# Mutating a minibinder against a Cystobacterineae PIN domain-containing protein

The target was a PIN domain-containing protein from Cystobacterineae.

Target sequence (possibly one domain of the protein): MLTSTFKSVLDACVLFPFSLRDTLLRAAHAGHYQPYWSAQILEEMRRNLVSTATTTEERARSLIAQMQKAFPNALVTGHESLVPDLRNHEGDRHVVAVALHAHAQVIVTSNLKHFRAKDLPRGIEAQHPDEFLVNLFDLDPSRMMALLKKQTAALKRPPMELPQLLDGLAKTVPAFAQLIREELGD

Starting minibinder: MKLTEEQAKELREKAKEKWLKANPDKDEEDFFFSYEQLGMELYDIFFEGGSGESFEEALEKVMEKLK

Computed backbone of the complex, before any changes:
Amino acid sequence: MLTSTFKSVLDACVLFPFSLRDTLLRAAHAGHYQPYWSAQILEEMRRNLVSTATTTEERARSLIAQMQKAFPNALVTGHESLVPDLRNHEGDRHVVAVALHAHAQVIVTSNLKHFRAKDLPRGIEAQHPDEFLVNLFDLDPSRMMALLKKQTAALKRPPMELPQLLDGLAKTVPAFAQLIREELGD
Amino acid sequence: MKLTEEQAKELREKAKEKWLKANPDKDEEDFFFSYEQLGMELYDIFFEGGSGESFEEALEKVMEKLK
């Protein structure tokens, strides 16, 4: 994996939508980047999924356990002391502190207004998940295509083909979904 | 408005009923797949809306996002 040293923090909001979360985690598992998060990020994911009736408490806890088992090095601790030195939106400083502590270069978030470039430490940038996935595709298109096909083959309820997966992804990452449709041809 | 968790469950069930009626060739697994893509949009509708919005207004917004 030529790109396995690239480090990214996944903000809670990119973990809320099912297809987006599944795609990001599969890309990390395949070695496209190293994911990082904190207990607070995972708690925000759990709370959102349960409070919006998207999933049950039991399933949300199981999801967290599975993520931590799959990515044992992703959990960052000890970063909280960095928060007082940060200048971005107060409620999201903990996410930037995770990036600093892990030495991550990218924060993947749909909430870019809270991570303005002028407010971030040098060497850290925020990317919308749409931009992030397009960048991963541009680095290795055939490998990303294979990942998505494998993703559809693993989904059992409902039975799914790649166009249906792309319809789900288009809700949150429309440029990426369109890029994949164009790669499939026409 | 801020929906309670019980109100969020009620809203999802009403959204499911309306969605399945509008999509008679689909089943509830198809509905849940569509619903679970909404992410932050659900949070915004359920918890960040103005104080004057009603349950029915929240339901209407969810149905629009499911199109």

All structures and binding outcomes here were computed, and none was measured.

## Glu29Asp/Asp30Val/Glu36Met

Scoring Glu29Asp/Asp30Val/Glu36Met suggested far poorer binding than the starting design, which stayed on as the parent (the best design so far).

All three positions lay in the binder's second helix. Glu29 had formed a salt bridge with target Arg157, Asp30 had only grazed target Pro158, and Glu36 had rested against target Phe18, their backbones joined by a hydrogen bond. The mutant could not be placed reliably on the target. Shortening one acid and making two others hydrophobic may have weakened the attraction around target Arg157, but no single mutation could be blamed.

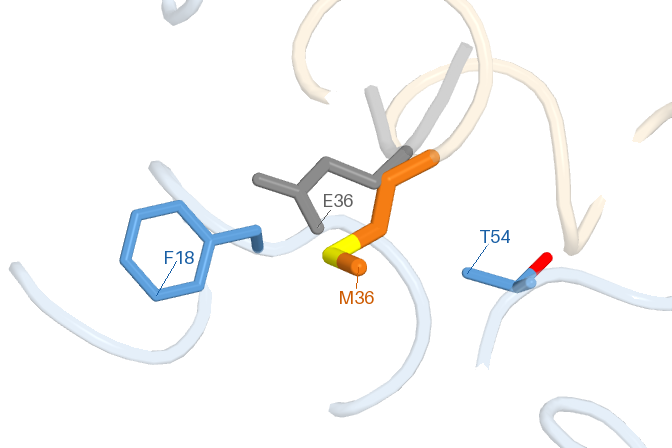
Glu36Met overlaid on the parent's pose, with the old side chain in gray, the new one in orange, and target Phe18 and Thr54 in blue. Here and below, any dashes link polar atoms that lie close in one sampled model; the discussion ignores those that don't recur across predictions.

## Lys67Trp

On evaluation, Lys67Trp was predicted to bind much more weakly than the parent and was dropped.

Lys67, the binder's last residue, had hydrogen-bonded through its backbone to target Lys171. Tryptophan could in principle do the same, yet the mutant yielded no trustworthy complex. A bulky ring may have been hard to accommodate at the chain's end, though the contacts did not explain so large an effect.

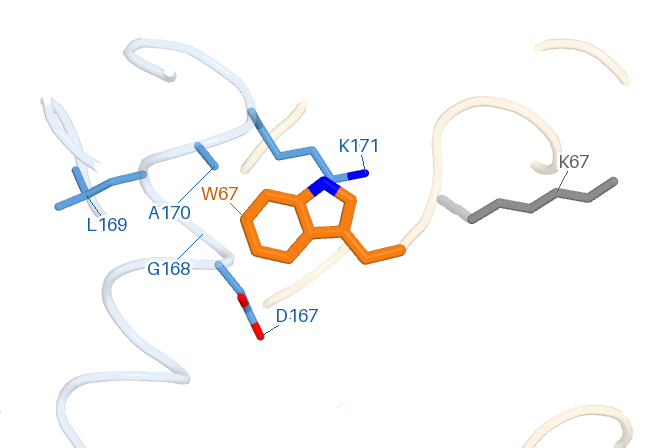
Lys67Trp overlaid on the parent's pose, beside the target stretch from Asp167 to Lys171.

## Tyr35Ile/Leu38Met/Phe47Tyr

In silico, Tyr35Ile/Leu38Met/Phe47Tyr was expected to lower affinity sharply, so the parent stood.

In the binder's second helix, Tyr35 had hydrogen-bonded to the backbone of target Thr52 and leaned on target Thr54, while Leu38 had made no consistent contact. Phe47, in its third helix, had lain against target Ser51. No dependable pose emerged for the mutant. Isoleucine has neither tyrosine's reach nor its hydroxyl, making position 35 a reasonable suspect, although the other mutations may have contributed.

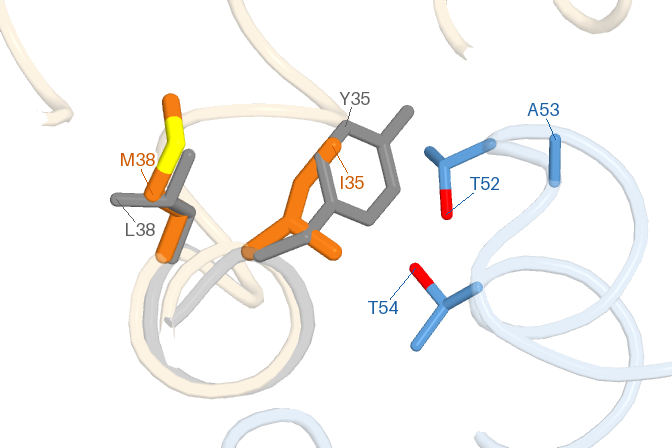
Tyr35Ile and Leu38Met superimposed on the parent's pose, with target Thr52, Ala53 and Thr54.

## Leu42Val

The binder bearing Leu42Val underperformed the parent in predicted binding and was not kept.

Leu42, in the binder's third helix, had packed against target Thr52. Valine made no lasting contact, and the binder shifted. Its Phe33 left target Met160 and Gly168, and its Tyr35 lost the bond to the target Thr52 backbone. In exchange, binder Arg12 hydrogen-bonded to the backbone of target Thr55, and binder Glu29 and Asp30 formed salt bridges with target Arg59 and Arg157, respectively. Valine was probably too short to fill leucine's place, and the new polar contacts apparently did not repay the loss.

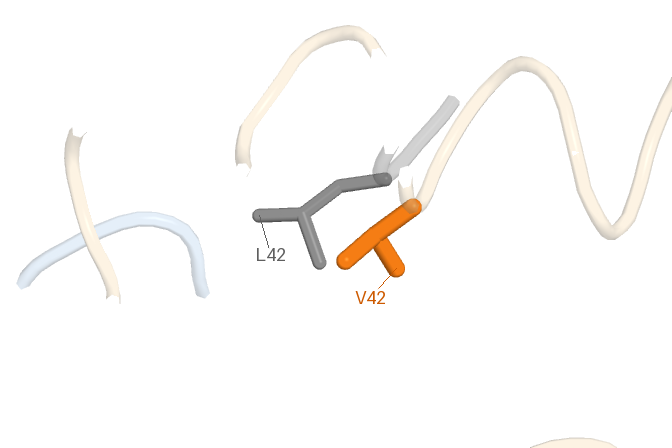
Leu42Val with the parent overlaid on the mutant's pose and no target residue near enough to draw.

## Gly39Ile

Scoring Gly39Ile pointed to far poorer predicted binding, and the parent was retained.

Gly39 sat in the loop between the binder's second and third helices, just brushing target Phe16, Pro17 and Asn48. With isoleucine there, no convincing pose was found. A branched side chain may have crowded this close approach, or the turn may have needed backbone angles that only glycine adopts easily.

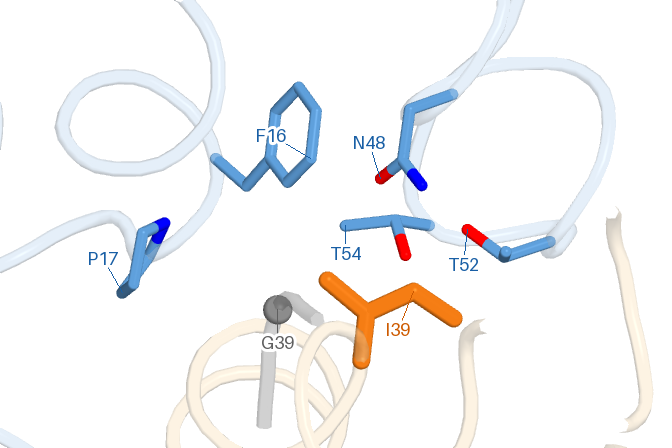
Gly39Ile laid onto the parent's pose, among target Phe16, Pro17, Asn48, Thr52 and Thr54.

## Glu29Asp/Gln37Asn/Leu42Gly

When evaluated, Glu29Asp/Gln37Asn/Leu42Gly was predicted to bind far more weakly than the parent and was discarded.

Each mutation shortened an interface side chain. Binder Glu29 had paired with target Arg157, and binder Leu42 had covered target Thr52. Gln37, in the binder's second helix, had hydrogen-bonded to both the backbone and side chain of target Ser19 while lying against target Gly168 and Lys171. The mutant's placement was too uncertain to interpret. Harm from removing leucine would fit the Leu42Val result, but the three effects could not be separated.

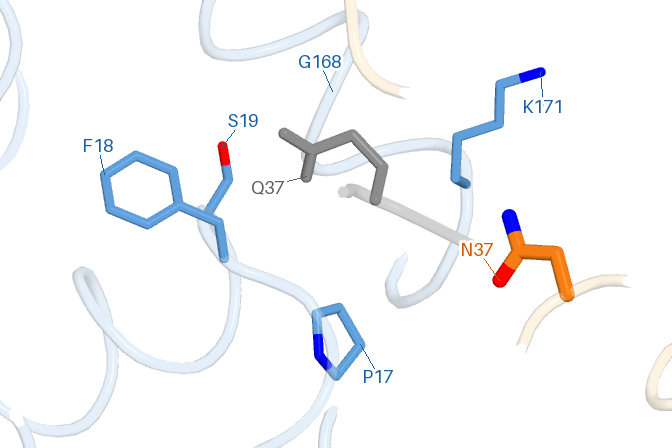
Gln37Asn overlaid on the parent's pose, with target Pro17, Phe18, Ser19, Gly168 and Lys171.

## Glu5Ser

In silico, Glu5Ser caused a large drop in expected affinity, leaving the parent in place.

Glu5, in the binder's first helix, had only skimmed target Val50 and Ser51. Serine settled against that same Ser51 and hydrogen-bonded to its backbone, but the whole binder moved. Binder Arg12, Glu29 and Phe32 gained contacts with target Thr55, Arg59 and Thr56, respectively. Meanwhile, binder Phe33 came off target Met160 and Gly168, and binder Tyr35 lost its hydrogen bond to target Thr52. These losses matched those of Leu42Val, suggesting that the seating of the two aromatic residues mattered more than an extra local bond.

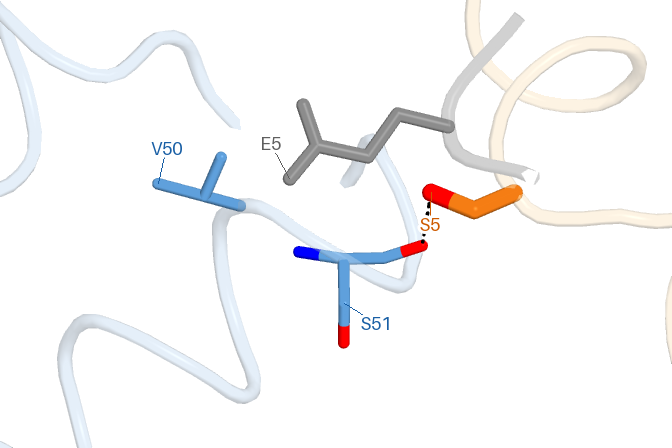
Glu5Ser beside target Val50 and Ser51.

## Ala8Thr/Phe33Ile/Tyr35Phe

The binder bearing Ala8Thr/Phe33Ile/Tyr35Phe fell far below the parent in modelled binding and was set aside.

Ala8, in the binder's first helix, had lightly touched target residues Ser51 to Ala53. Binder Phe33 had lain across target Met160 and Gly168, and binder Tyr35 had engaged target Thr52 and Thr54. The mutant had no well-defined pose. Extra bulk at position 8, the missing ring at 33 and the missing hydroxyl at 35 were all plausible causes.

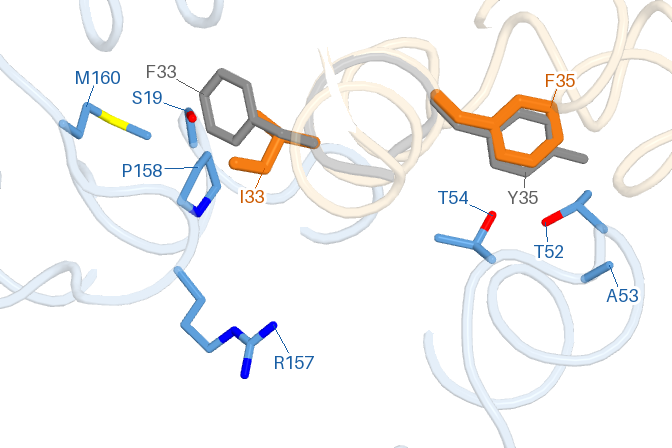
Phe33Ile and Tyr35Phe on the parent's pose, with target residues including Ser19, Thr52, Thr54, Pro158 and Met160.

## Leu42Tyr

Scoring Leu42Tyr suggested poorer binding to the target, so the parent was unchanged.

Tyrosine failed to keep binder Leu42's contact with target Thr52, and the pose shifted with the same gains and losses noted for valine. Polar contacts appeared at target Thr55, Arg59 and Arg157, while binder Phe33 lost its packing and binder Tyr35 its hydrogen bond. Since both a smaller and a larger side chain did this, the position seemed to need a particular size and shape.

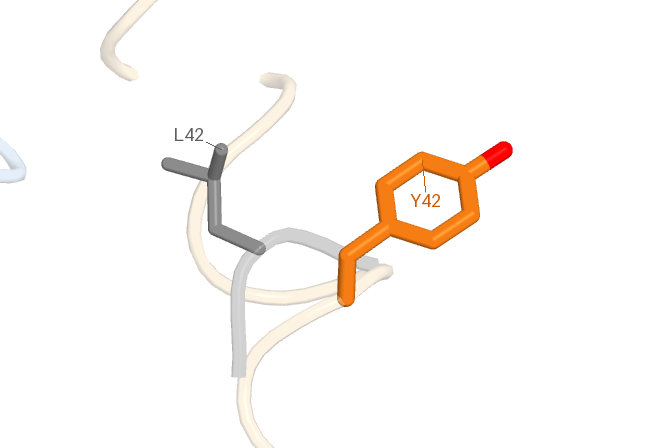
Leu42Tyr with the parent superimposed on the mutant's pose and no target residue within drawing range.

## Tyr35Phe

Evaluated alone, Tyr35Phe was predicted to bind more weakly than the parent and was not carried forward.

The binder's ring still rested on target Thr54, but without the hydroxyl, the hydrogen bond to the target Thr52 backbone disappeared. The two residues differ by just one oxygen, so this was fairly direct evidence that the bond contributed. The penalty was smaller than for Ala8Thr/Phe33Ile/Tyr35Phe, implying that at least one of the other mutations there had added harm.

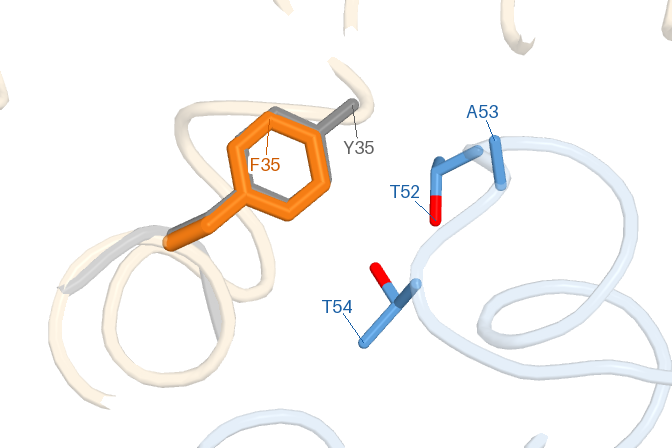
Tyr35Phe next to target Thr52, Ala53 and Thr54.

## Glu5Val/Lys9His/Leu42Pro

In silico, Glu5Val/Lys9His/Leu42Pro was expected to reduce affinity greatly, and the parent stayed.

In the binder's first helix, Glu5 had made only glancing contact with target Val50 and Ser51, as had Lys9 with target Ala53. Binder Leu42 had sat against target Thr52. No reliable complex was obtained. Proline lacks a backbone amide hydrogen and could have distorted the third helix besides removing leucine's packing, but it was not tested alone.

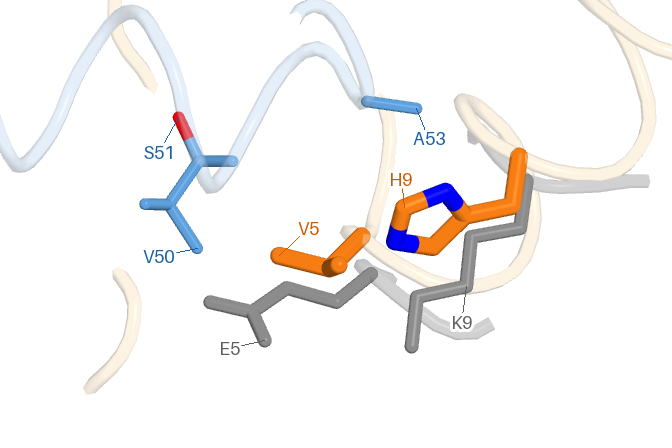
Glu5Val and Lys9His laid onto the parent's pose, near target Val50, Ser51 and Ala53.

## Glu29Asp

The binder bearing only Glu29Asp outperformed the parent in predicted binding and became the new parent.

The shorter acid traded its salt bridge with target Arg157 for packing against both Arg157 and neighbouring Pro158. Binder Asp30 also settled onto target Pro158, and binder Phe33 reached target Leu165. Removing one methylene probably let this end of the second helix nestle closer to the target loop. Glu29Asp had appeared in two triple mutants that fared very poorly, showing how companion mutations can hide a useful one.

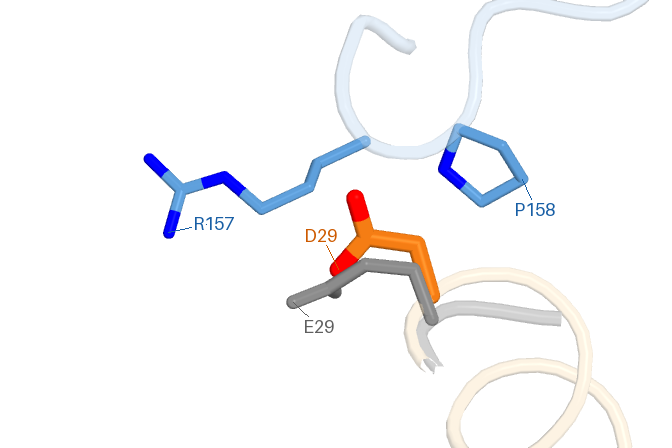
Glu29Asp with target Arg157 and Pro158.

## Arg12Lys/Gln37Asn/Phe47His

Scoring Arg12Lys/Gln37Asn/Phe47His suggested roughly unchanged binding, so the Glu29Asp parent was kept.

In the binder's first helix, Lys12 reproduced arginine's packing against target Ala53 and the hydrogen bond to its backbone. Binder Asn37 preserved glutamine's contacts and added packing against target Ser19, while binder His47 hydrogen-bonded to target Ser51 in place of phenylalanine's packing. Binder Ala8, Met40 and Tyr43 picked up target Thr52, Cys13 and Asn48, respectively, but binder Phe33 lost target Leu165. Either each mutation was tolerated or their effects cancelled.

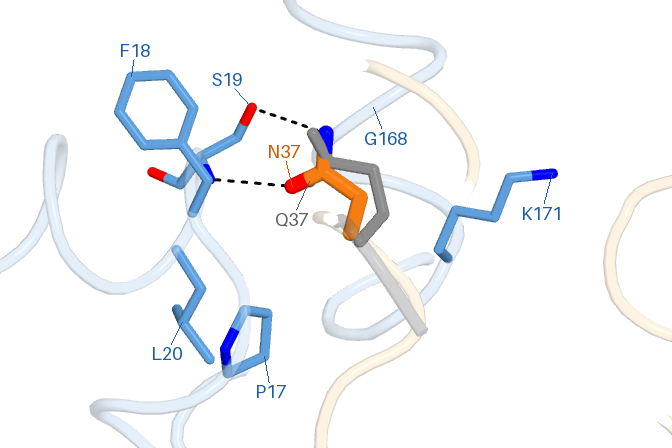
Gln37Asn with target residues Pro17 to Leu20, Gly168 and Lys171.

## Phe46Leu

On evaluation, Phe46Leu was predicted to bind more strongly than the parent and was carried forward with Glu29Asp.

Leucine, in the binder's third helix, contacted target Thr52 as phenylalanine had. Binder Tyr43 and Phe47 now joined it around that threonine, and binder Asp29 gained a salt bridge with target Arg157. The smaller hydrophobic side chain may have made room for the neighbouring rings to close in. The local contacts did not explain the more distant salt bridge.

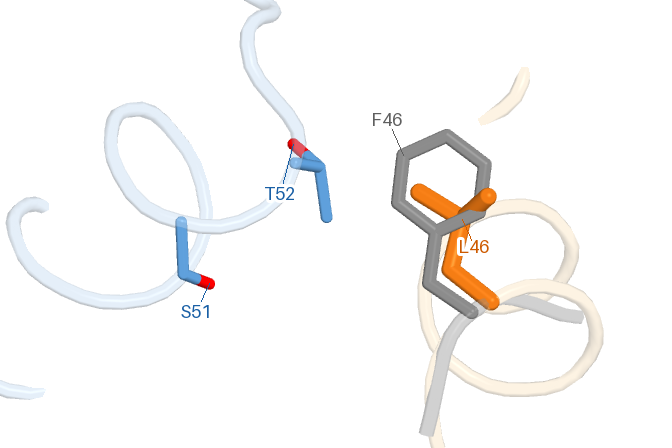
Phe46Leu beside target Ser51 and Thr52.

## Asp30Thr/Phe33Tyr/Ser34Asn

In silico, Asp30Thr/Phe33Tyr/Ser34Asn was expected to raise affinity over the parent, and all three mutations were kept.

In the binder's second helix, Phe33 had touched target Pro158, Met160, Leu165 and Gly168. Tyrosine kept the first two, gave up the others, and added packing against target Phe18 and a hydrogen bond to target Ser19. Binder Thr30 only grazed target Pro158, where aspartate had packed, and position 34 made no stable contact before or after. Binder Met40 and Tyr43 also gained target Cys13 and Asn48, respectively. The new tyrosine hydroxyl offered a plausible explanation, but the improvement could be credited only to the three mutations together.

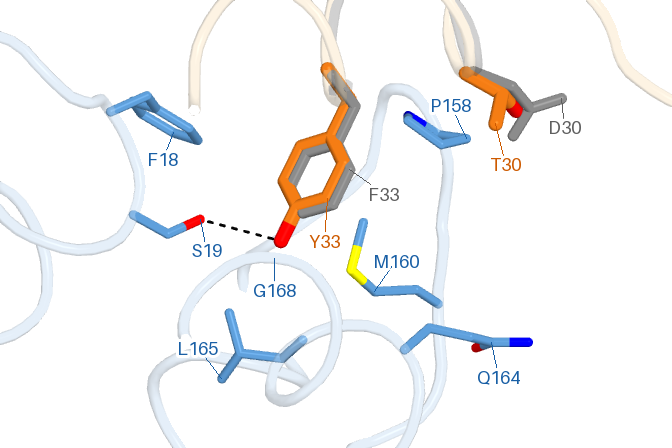
Phe33Tyr and Asp30Thr with target residues including Phe18, Ser19, Pro158, Met160 and Leu165.

## Glu29Asp/Asp30Thr/Phe33Tyr/Ser34Asn/Phe46Leu

The best design carried these five mutations. It was predicted to bind far better than the starting design, with a confidently modelled interface.

Final sequence: MKLTEEQAKELREKAKEKWLKANPDKDEDTFFYNYEQLGMELYDILFEGGSGESFEEALEKVMEKLK

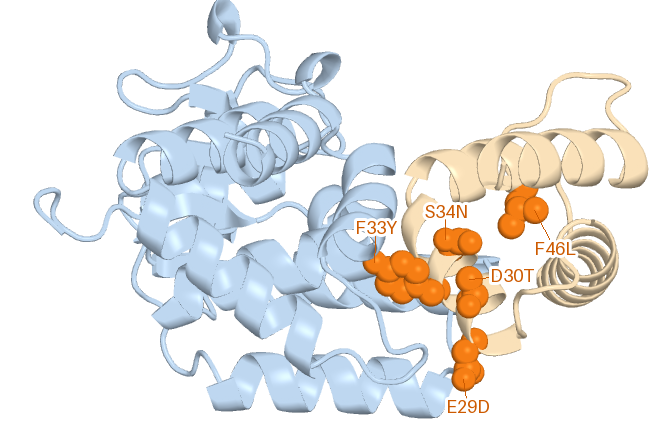
The whole final complex, with the target in pale blue, the binder in pale orange and the side chains that differ from the start as orange spheres.

## What this target wants from a binder

Along the binder's second helix, the predictions favored side chains that combined packing with a polar bond. These were a short acid at 29 against target Arg157 and Pro158, a hydroxyl-bearing ring at 35 for target Thr52 and Thr54, and an amide at 37 for target Ser19. Tyrosine at 33, introduced with Thr30 and Asn34, spanned target Phe18, Ser19, Pro158 and Met160.

Around target Thr52, they favored leucines at binder positions 42 and 46, flanked by rings at 43 and 47. Support came from a long basic residue at 12 against target Ala53, from binder Met40 on target Cys13 and Phe16, and from the backbones of binder Glu36 and Lys65 bonding to target Phe18 and Lys171, respectively.

The predictions argued against valine or tyrosine at binder position 42, isoleucine for the loop glycine at 39, loss of the hydroxyl at 35, serine at 5 and tryptophan at 67. They also disfavored new salt bridges and hydrogen bonds gained at the cost of unseating the binder's aromatic residues at 33 and 35.